The target is an ArnR1-like winged helix-turn-helix domain-containing protein from Methanosarcinaceae, possibly just one domain of it. The site is a largely helical surface, flanked by loops and strands, where basic side chains sit beside hydrophobic ones.

Target sequence: MKPFQKRSRLEIIRDILKVIRESNNSISPTKLQRFSNLSFQMFEEYVKDLEKKGLIEAKPYKEKRKIYSLTDKGRTFLDKYQDFVNFLADFGL

Starting nanobody: EVQLVESGGGLVQAGGSLRLSCAASGRLNDFMEVGWFRQAPGKERTFVARIIWILNYTYYADSVKGRFTISRDNAKNTVYLQMNSLKPEDTAIYYCAAEEVSPDDDDDRYWGQGTQVTVSS

Folding the sequences together gives this model.
Amino acid sequence: MKPFQKRSRLEIIRDILKVIRESNNSISPTKLQRFSNLSFQMFEEYVKDLEKKGLIEAKPYKEKRKIYSLTDKGRTFLDKYQDFVNFLADFGL
Amino acid sequence: EVQLVESGGGLVQAGGSLRLSCAASGRLNDFMEVGWFRQAPGKERTFVARIIWILNYTYYADSVKGRFTISRDNAKNTVYLQMNSLKPEDTAIYYCAAEEVSPDDDDDRYWGQGTQVTVSS
């Protein structure tokens, strides 16, 4: 068994939201899962929770497909997360 | 209209090292993922390593973990594959591949021409 470096729950959320934002706020579930580096089970759990919390939304895309986009709340979360990371960096953390 | 050009292949003795380069003619920040694949004679093309560009996370096939390192240089629009402790079974044509940002799931991955790596016993 080789060790992988695990991400915290908040780091996973940050990564999902960042991938959506950097995909021009429009990405398929398959690509979002792959680029966020999540197993299918973890991906389904996280996006279900993020939709429920109103951080992301599913939109129809072409026939019977969907894409994910950030809501205003999701963009605000990501911005505040980056502000906090920058704040810590100011103290060498 | 992105072109990927691999370089750095060659002949090396087992235990040796090579560094492959993948230079892109387009803007690499338009891609979400860049990776390396390889194809040994008579075999299917298999995954070697990938980097998720925006997150700078890297992934490796089990057969190369601890020996190979993928990295990027944004200023040079280039992705590297450092290959250490090379074995004869690493002999293959190595291909660079990149996938654009797109909401479609279409297979729009761009491929380079490949560079030969030969590891002698």
């Amino acid at each position: 068994m080789k060790p992988f470096q695990k991400r915290s729950r908040l780091e996973i959320i940050r990564d999902i939201l960042k991938v959506i934002r950097e995909s021009n706020n429009s990405i398929s579930p398959t690509k979002l899962q792959r680029f966020s580096n999540l197993s299918f089970q973890m991906f389904e759990e996280y996006v279900k929770d993020l939709e429920k919390k109103g951080l992301i939304e599913a939109k129809p895309y072409k026939e019977k497909r969907k894409i994910y986009s950030l809501t205003d709340k999701g963009r605000t979360f990501l911005d505040k997360y980056q502000d906090f990371v920058n704040f810590l960096a100011d103290f060498g953390l | 209209e992105v072109q990927l050009v691999e370089s750095g292949g060659g002949l090396v003795q087992a235990g040796g090292s090579l560094r492959l380069s993948c230079a892109a003619s387009g803007r690499l920040n338009d891609f979400m993922e860049v990776g390396w694949f390889r194809q040994a004679p008579g075999k299917e093309r298999t995954f070697v390593a990938r980097i998720i560009w925006i997150l700078n996370y890297t992934y490796y096939a089990d057969s190369v973990k601890g020996r190979f390192t993928i990295s990027r240089d944004n200023a040079k629009n280039t992705v590297y594959l450092q290959m250490n402790s090379l074995k004869p079974e690493d002999t293959a044509i190595y291909y660079c591949a990149a996938e654009e940002v797109s909401p479609d799931d279409d297979d729009d991955r761009y491929w380079g021409q490949g560079t030969q790596v030969t590891v002698s016993s």

Numbering runs sequentially along each chain, with no antibody scheme. Nobody measured binding: every structure and outcome here was computed.

Initially, the binder's Met32 and Ile52 lay against target Phe35, its Ile54, Leu55 and Tyr57 covered the helix from target Asp15 to Glu22, and its Glu33 and acidic CDR3 formed salt bridges with basic target residues.

## Step 1: W53F, E100K

The modelled interface improved with W53F and E100K, and both were kept. The contacts did not explain why: binder position 53 in CDR2 had no lasting contact either way, and position 100 in CDR3 only grazed target Lys31.

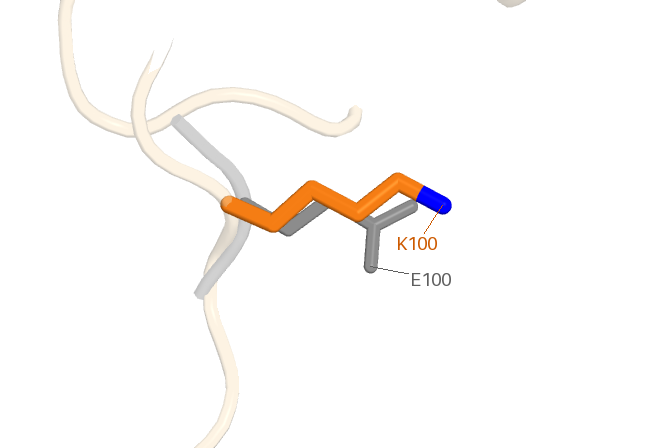
E100K, with no target residue near enough to draw; close-ups show old side chains in gray, new ones in orange and target residues in blue. Throughout, dashed lines are the polar contacts of just the one model drawn; the discussion ignores those that don't recur across predictions.

## Step 2: M32F, L55N

M32F with L55N underperformed badly in silico. Binder Met32 had touched target Phe35, and binder Leu55 had covered target Asp15, Lys18 and Val19. The mutant could not be placed reliably, so blaming the smaller, polar asparagine would be only a guess.

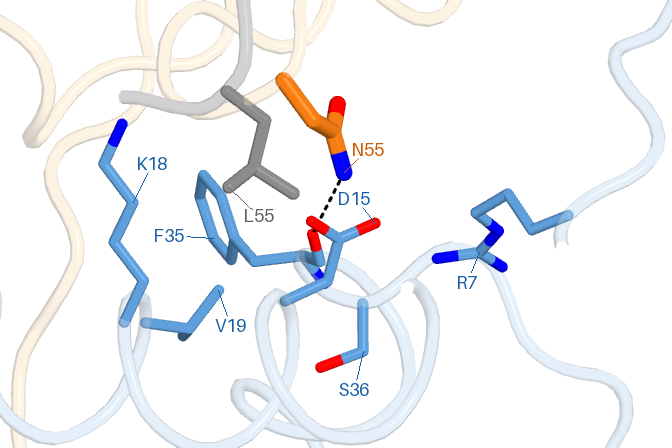
L55N near target Asp15, Lys18 and Val19.

## Step 3: Y59R, S102E

Y59R and S102E left predicted binding about level and were not kept. Arginine preserved binder Tyr59's hydrogen bond to target Asn37, while glutamate lost binder Ser102's backbone hydrogen bond to target Lys31. New contacts with target Ser36 and Asn37 may have compensated.

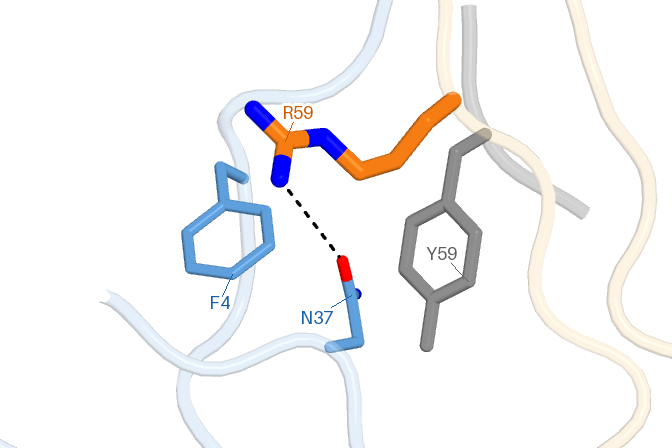
Y59R beside target Phe4 and Asn37.

## Step 4: E33D, R50Y, L55F, D104N

Together, E33D, R50Y, L55F and D104N were predicted to impair binding severely. The original residues had supplied a salt bridge to target Arg34, hydrogen bonds to target Asn37 and Tyr61, and cover for target Val19. No trustworthy complex emerged, and no single mutation could be blamed.

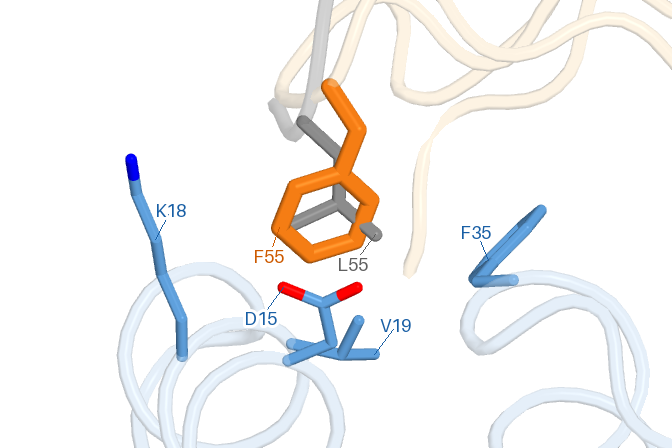
L55F with target Asp15, Lys18, Val19 and Phe35.

## Step 5: F31I, E33L, E99D, S102G

The combination of F31I, E33L, E99D and S102G far outperformed the best design so far in silico and replaced it. Binder Leu33 traded a salt bridge with target Arg34 for packing against it, still touching target Phe35. The shorter binder Asp99 kept its own bridge to Arg34 but lost the one to target Lys31.

Binder Gly102 exchanged a backbone hydrogen bond to target Lys31 for bonds to target Ser23 and Ser28, perhaps because glycine let the loop settle closer. Binder position 31 stayed out of contact. The gain belonged to the set as a whole.

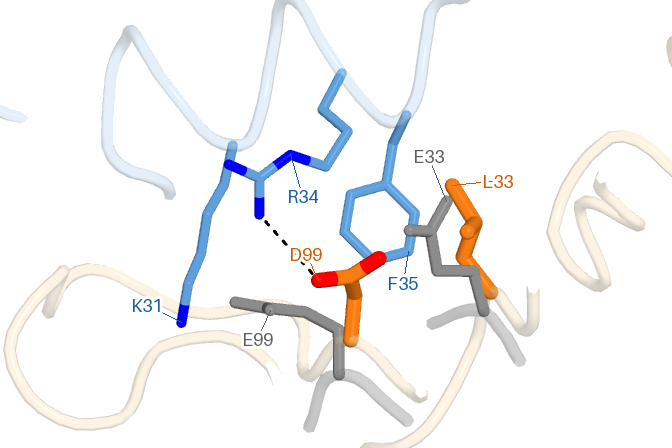
E99D and E33L facing target Lys31, Arg34 and Phe35.

## Step 6: D99A, D106R

With D99A and D106R, the modelled interface deteriorated. Binder Ala99 still touched target Phe35 but lost the salt bridge to target Arg34, and binder Arg106 gave up the bridge to target Arg65. Making CDR3 less acidic probably suited this basic surface poorly.

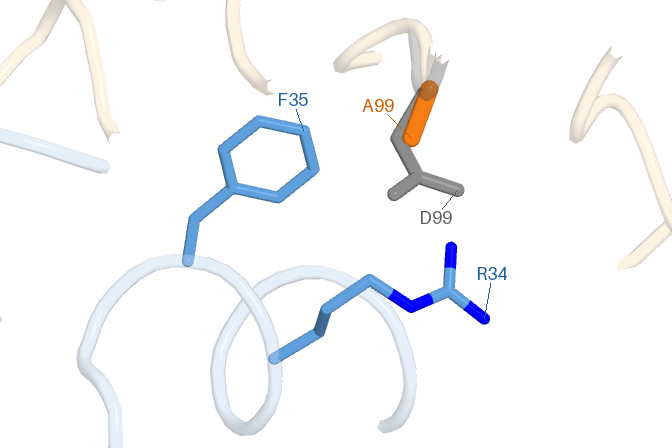
D99A beside target Arg34 and Phe35.

## Step 7: L33I, Y59Q

L33I plus Y59Q was predicted to impair binding sharply. Binder Ile33 retained target Arg34 and Phe35, but binder Gln59 lost tyrosine's contact with target Phe4. Binder Met32 and Ile54 also left Phe35, suggesting that branching near the backbone at 33, the missing ring at 59, or both had disturbed the fit.

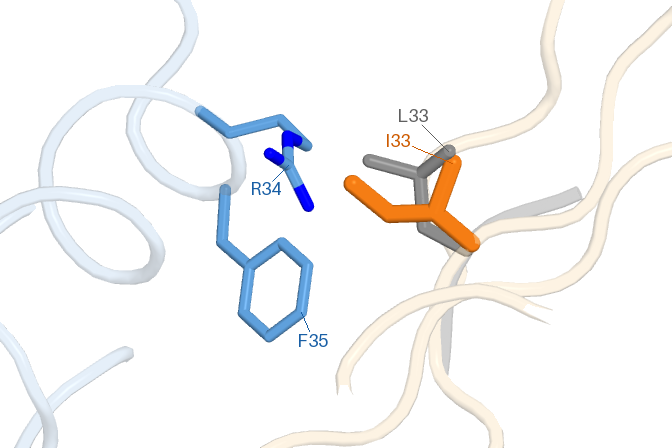
L33I against target Arg34 and Phe35.

## Step 8: L55W, T58I

A large deterioration of the modelled interface followed L55W and T58I. Binder Trp55 reached the same residues as leucine, but binder Ile54 lost target Phe35, and binder positions 56 and 58 lost their backbone hydrogen bonds to target Lys2. The bulky ring may have displaced CDR2, though T58I could also have done so.

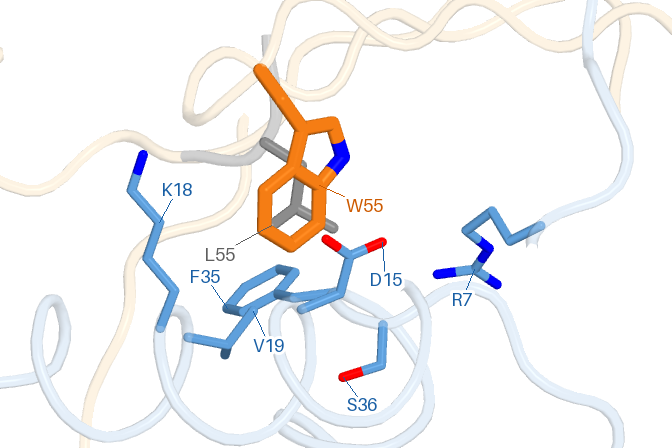
L55W over target Asp15, Lys18 and Val19.

## Step 9: L33V, L55Y

The L33V and L55Y variant underperformed heavily in silico. Binder Val33 kept target Phe35 but no longer reached target Arg34, while binder Tyr55 lost target Val19. Plausibly, valine was too short and tyrosine's flat ring fitted the helix less well than leucine.

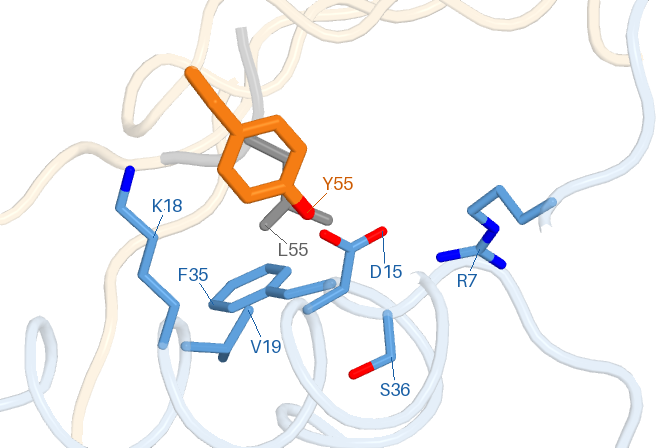
L55Y near target Asp15, Lys18 and Val19.

## Step 10: I51V, N56G, Y59P, G102P

I51V, N56G, Y59P and G102P made little difference in silico and were dropped. Binder Val51, Gly56 and Pro59 kept contacts with target Met1, Lys2 and Phe4, respectively. Binder Pro102, which has no backbone NH, replaced glycine's hydrogen bonds with packing against target Ile27, apparently an acceptable exchange.

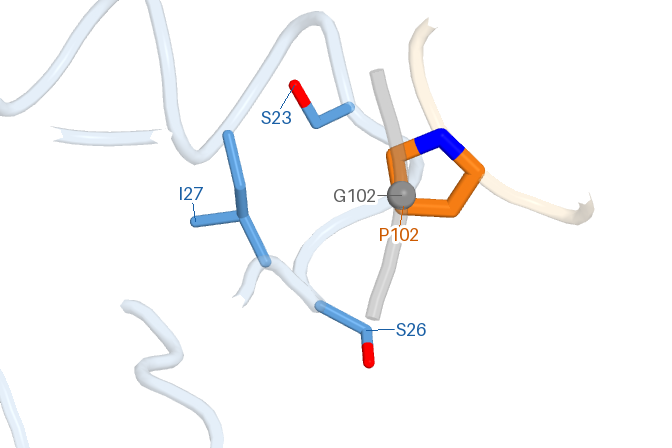
G102P beside target Ser23, Ser26 and Ile27.

## Step 11: I54L, L55N, N56G, V101M

Combining I54L, L55N, N56G and V101M greatly impaired predicted binding. Binder Leu54 and Met101 both lacked their predecessors' contact with target Phe35, and binder Gly56 lost the backbone bond to target Lys2. Binder Asn55 lost target Lys18 and Val19 and only brushed Asp15, so reduced hydrophobic cover was a likely contributor.

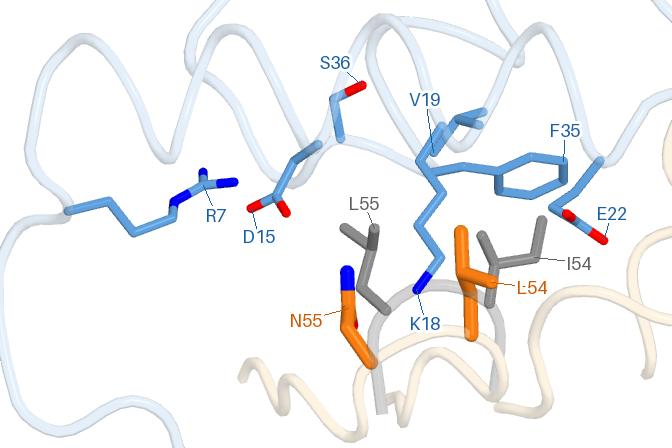
I54L and L55N along target Asp15, Lys18, Val19 and Glu22.

## Step 12: N56I, D99L

The modelled interface deteriorated markedly under N56I and D99L. Binder Ile56 lost the backbone bond to target Lys2. Binder Leu99 touched target Phe35 but, like alanine, could not form a salt bridge with target Arg34, suggesting that packing alone was insufficient there.

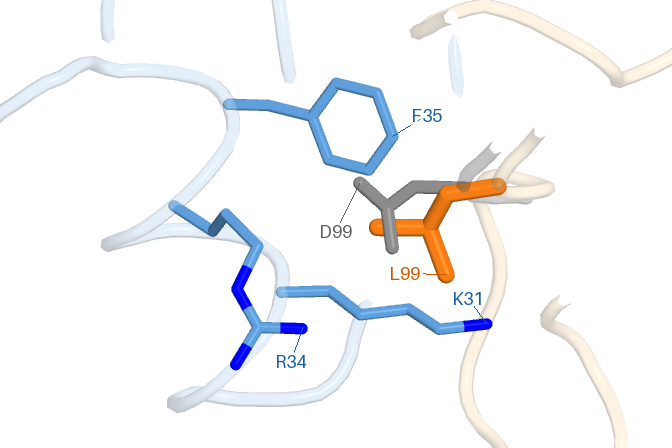
D99L with target Lys31, Arg34 and Phe35.

## Step 13: I54F, G102L, P103V, D107L

I54F, G102L, P103V and D107L together underperformed by a wide margin in silico. Binder Phe54 lost target Lys18 and Phe35, binder Leu102 swapped the bonds to target Ser23 and Ser28 for one to Lys31, and binder Leu107 lost the salt bridge to Lys31. New packing from binder Val103 against target Ile27 and Ile67 evidently did not make up for this.

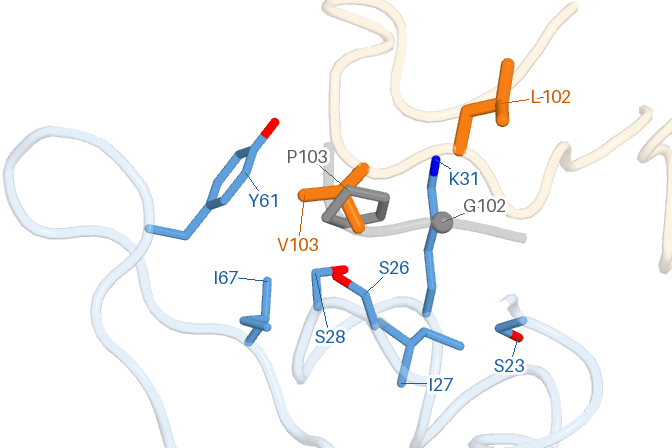
P103V and G102L near target Ile27, Ser28, Tyr61 and Ile67.

## Step 14: L33E, N56G

L33E with N56G was predicted to impair binding substantially. Binder Glu33 restored the salt bridge to target Arg34, yet binder Ile54 lost target Val19 and Phe35. Binder Gly56 kept its backbone bond to target Lys2 and had been tolerated in step 10, making the loss of leucine the likelier cause.

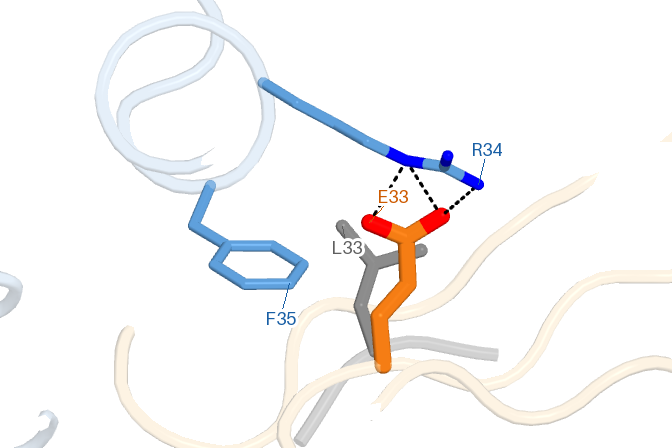
L33E facing target Arg34 and Phe35.

## Step 15: V101M, D108Y

V101M and D108Y outperformed the best design so far in silico and were carried forward. Binder Met101 kept target Ser23 but lost Phe35. Binder Tyr108 lay against target Arg34, where aspartate had made no lasting contact, and binder Asp99 gained a salt bridge to target Lys31. Aromatic rings pair well with arginine, which may explain the gain, although neither mutation was tested alone.

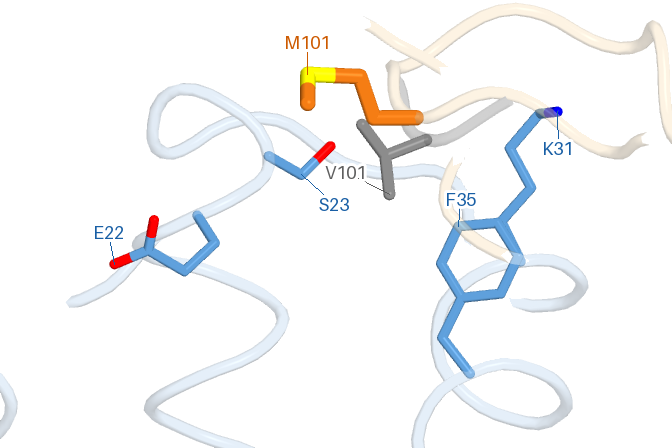
V101M among target Glu22, Ser23, Lys31 and Phe35.

## Step 16: L55W, Y57K

With L55W and Y57K, the modelled interface deteriorated steeply. Binder Trp55 added a hydrogen bond to the backbone of target Phe35, but binder Lys57 lost tyrosine's packing against target Lys2, Arg7 and Asp15 and its hydrogen bond to Asp15. The nearby basic target residues may have repelled the lysine.

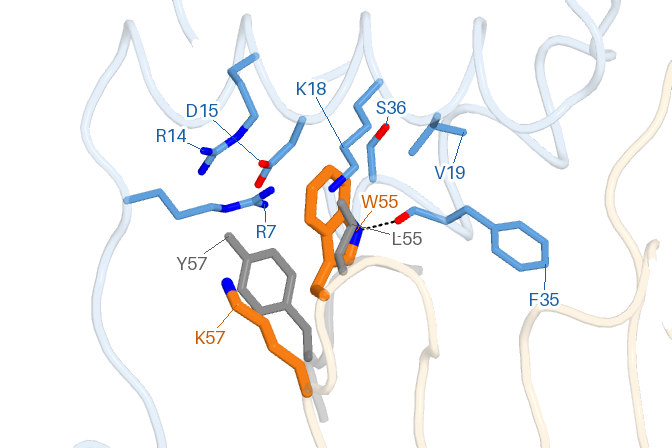
L55W and Y57K near target Arg7, Asp15, Val19 and Phe35.

## Step 17: I52L, Y57M, Y59H, D99N

Predicted binding was greatly impaired by I52L, Y57M, Y59H and D99N, which yielded no dependable placement. Binder Ile52 had touched target Phe35 and Asn37, while binder Tyr59 had only grazed Asn37. Removing binder Tyr57's hydroxyl and Asp99's charge plausibly cost bonds to target Asp15, Lys31 and Arg34.

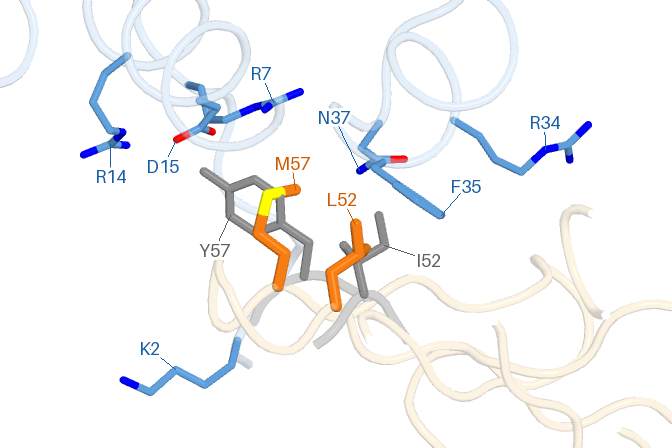
Y57M and I52L around target Arg7, Asp15, Phe35 and Asn37.

## Step 18: L33Q, L55R

L33Q paired with L55R underperformed in silico. Binder Gln33 still lay against target Arg34 and Phe35. Binder Arg55 gained a salt bridge to target Asp15 but left Val19 and approached target Arg7 and Arg14, while binder Tyr57 lost its hydrogen bond to Asp15. Repulsion and lost packing may have outweighed the new bridge.

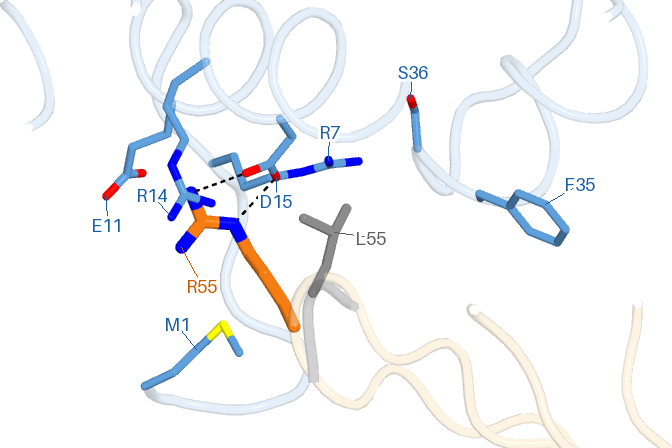
L55R among target Arg7, Arg14 and Asp15.

## Step 19: D30S, M32Y

The modelled interface improved with D30S and M32Y, and both were retained. Binder position 30 stayed out of contact, and binder Tyr32 touched target Phe35 less than methionine had. The benefit may have been indirect, since binder Met101 gained target Val19, Glu22 and Ile27, while binder Ile54 and Leu55 let go of Val19.

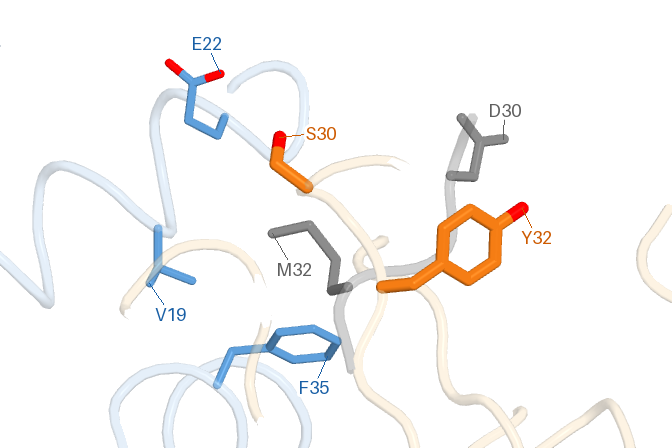
M32Y and D30S near target Val19, Glu22 and Phe35.

## What the predictions favored

Step 19 gave the best design overall, which far outperformed the start in silico and had a confidently modelled interface. It carried D30S, F31I, M32Y, E33L, W53F, E99D, E100K, V101M, S102G and D108Y.

Final nanobody: EVQLVESGGGLVQAGGSLRLSCAASGRLNSIYLVGWFRQAPGKERTFVARIIFILNYTYYADSVKGRFTISRDNAKNTVYLQMNSLKPEDTAIYYCAADKMGPDDDDYRYWGQGTQVTVSS

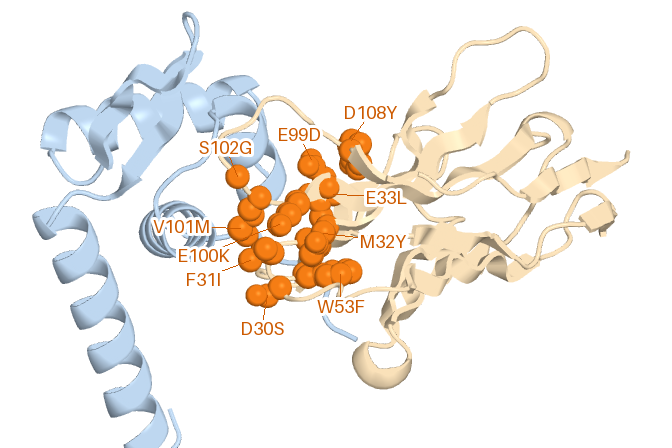
The final complex, with the target in pale blue, the binder in pale orange and side chains differing from the start as orange spheres.

Mutations always came in groups, so preferences at single positions remain inferences. Around target Phe35, the predictions favored aliphatic packing from binder Leu33, Ile52 and Met101. For target Lys31 and Arg34, they favored acidic binder residues at 99, 106 and 107, with Tyr108 against the arginine. Along the helix from target Asp15 to Glu22, they favored binder Ile54, Leu55 and a hydrogen-bonding Tyr57. Glycine or proline suited binder position 102, with Pro103 and Asp104 meeting target Tyr61.

The changes to avoid were those that recurred in designs with poorer predicted binding: removing the charge at binder position 99, replacing Leu33, Ile54 or Tyr57, and putting aromatic, polar or basic side chains in place of Leu55.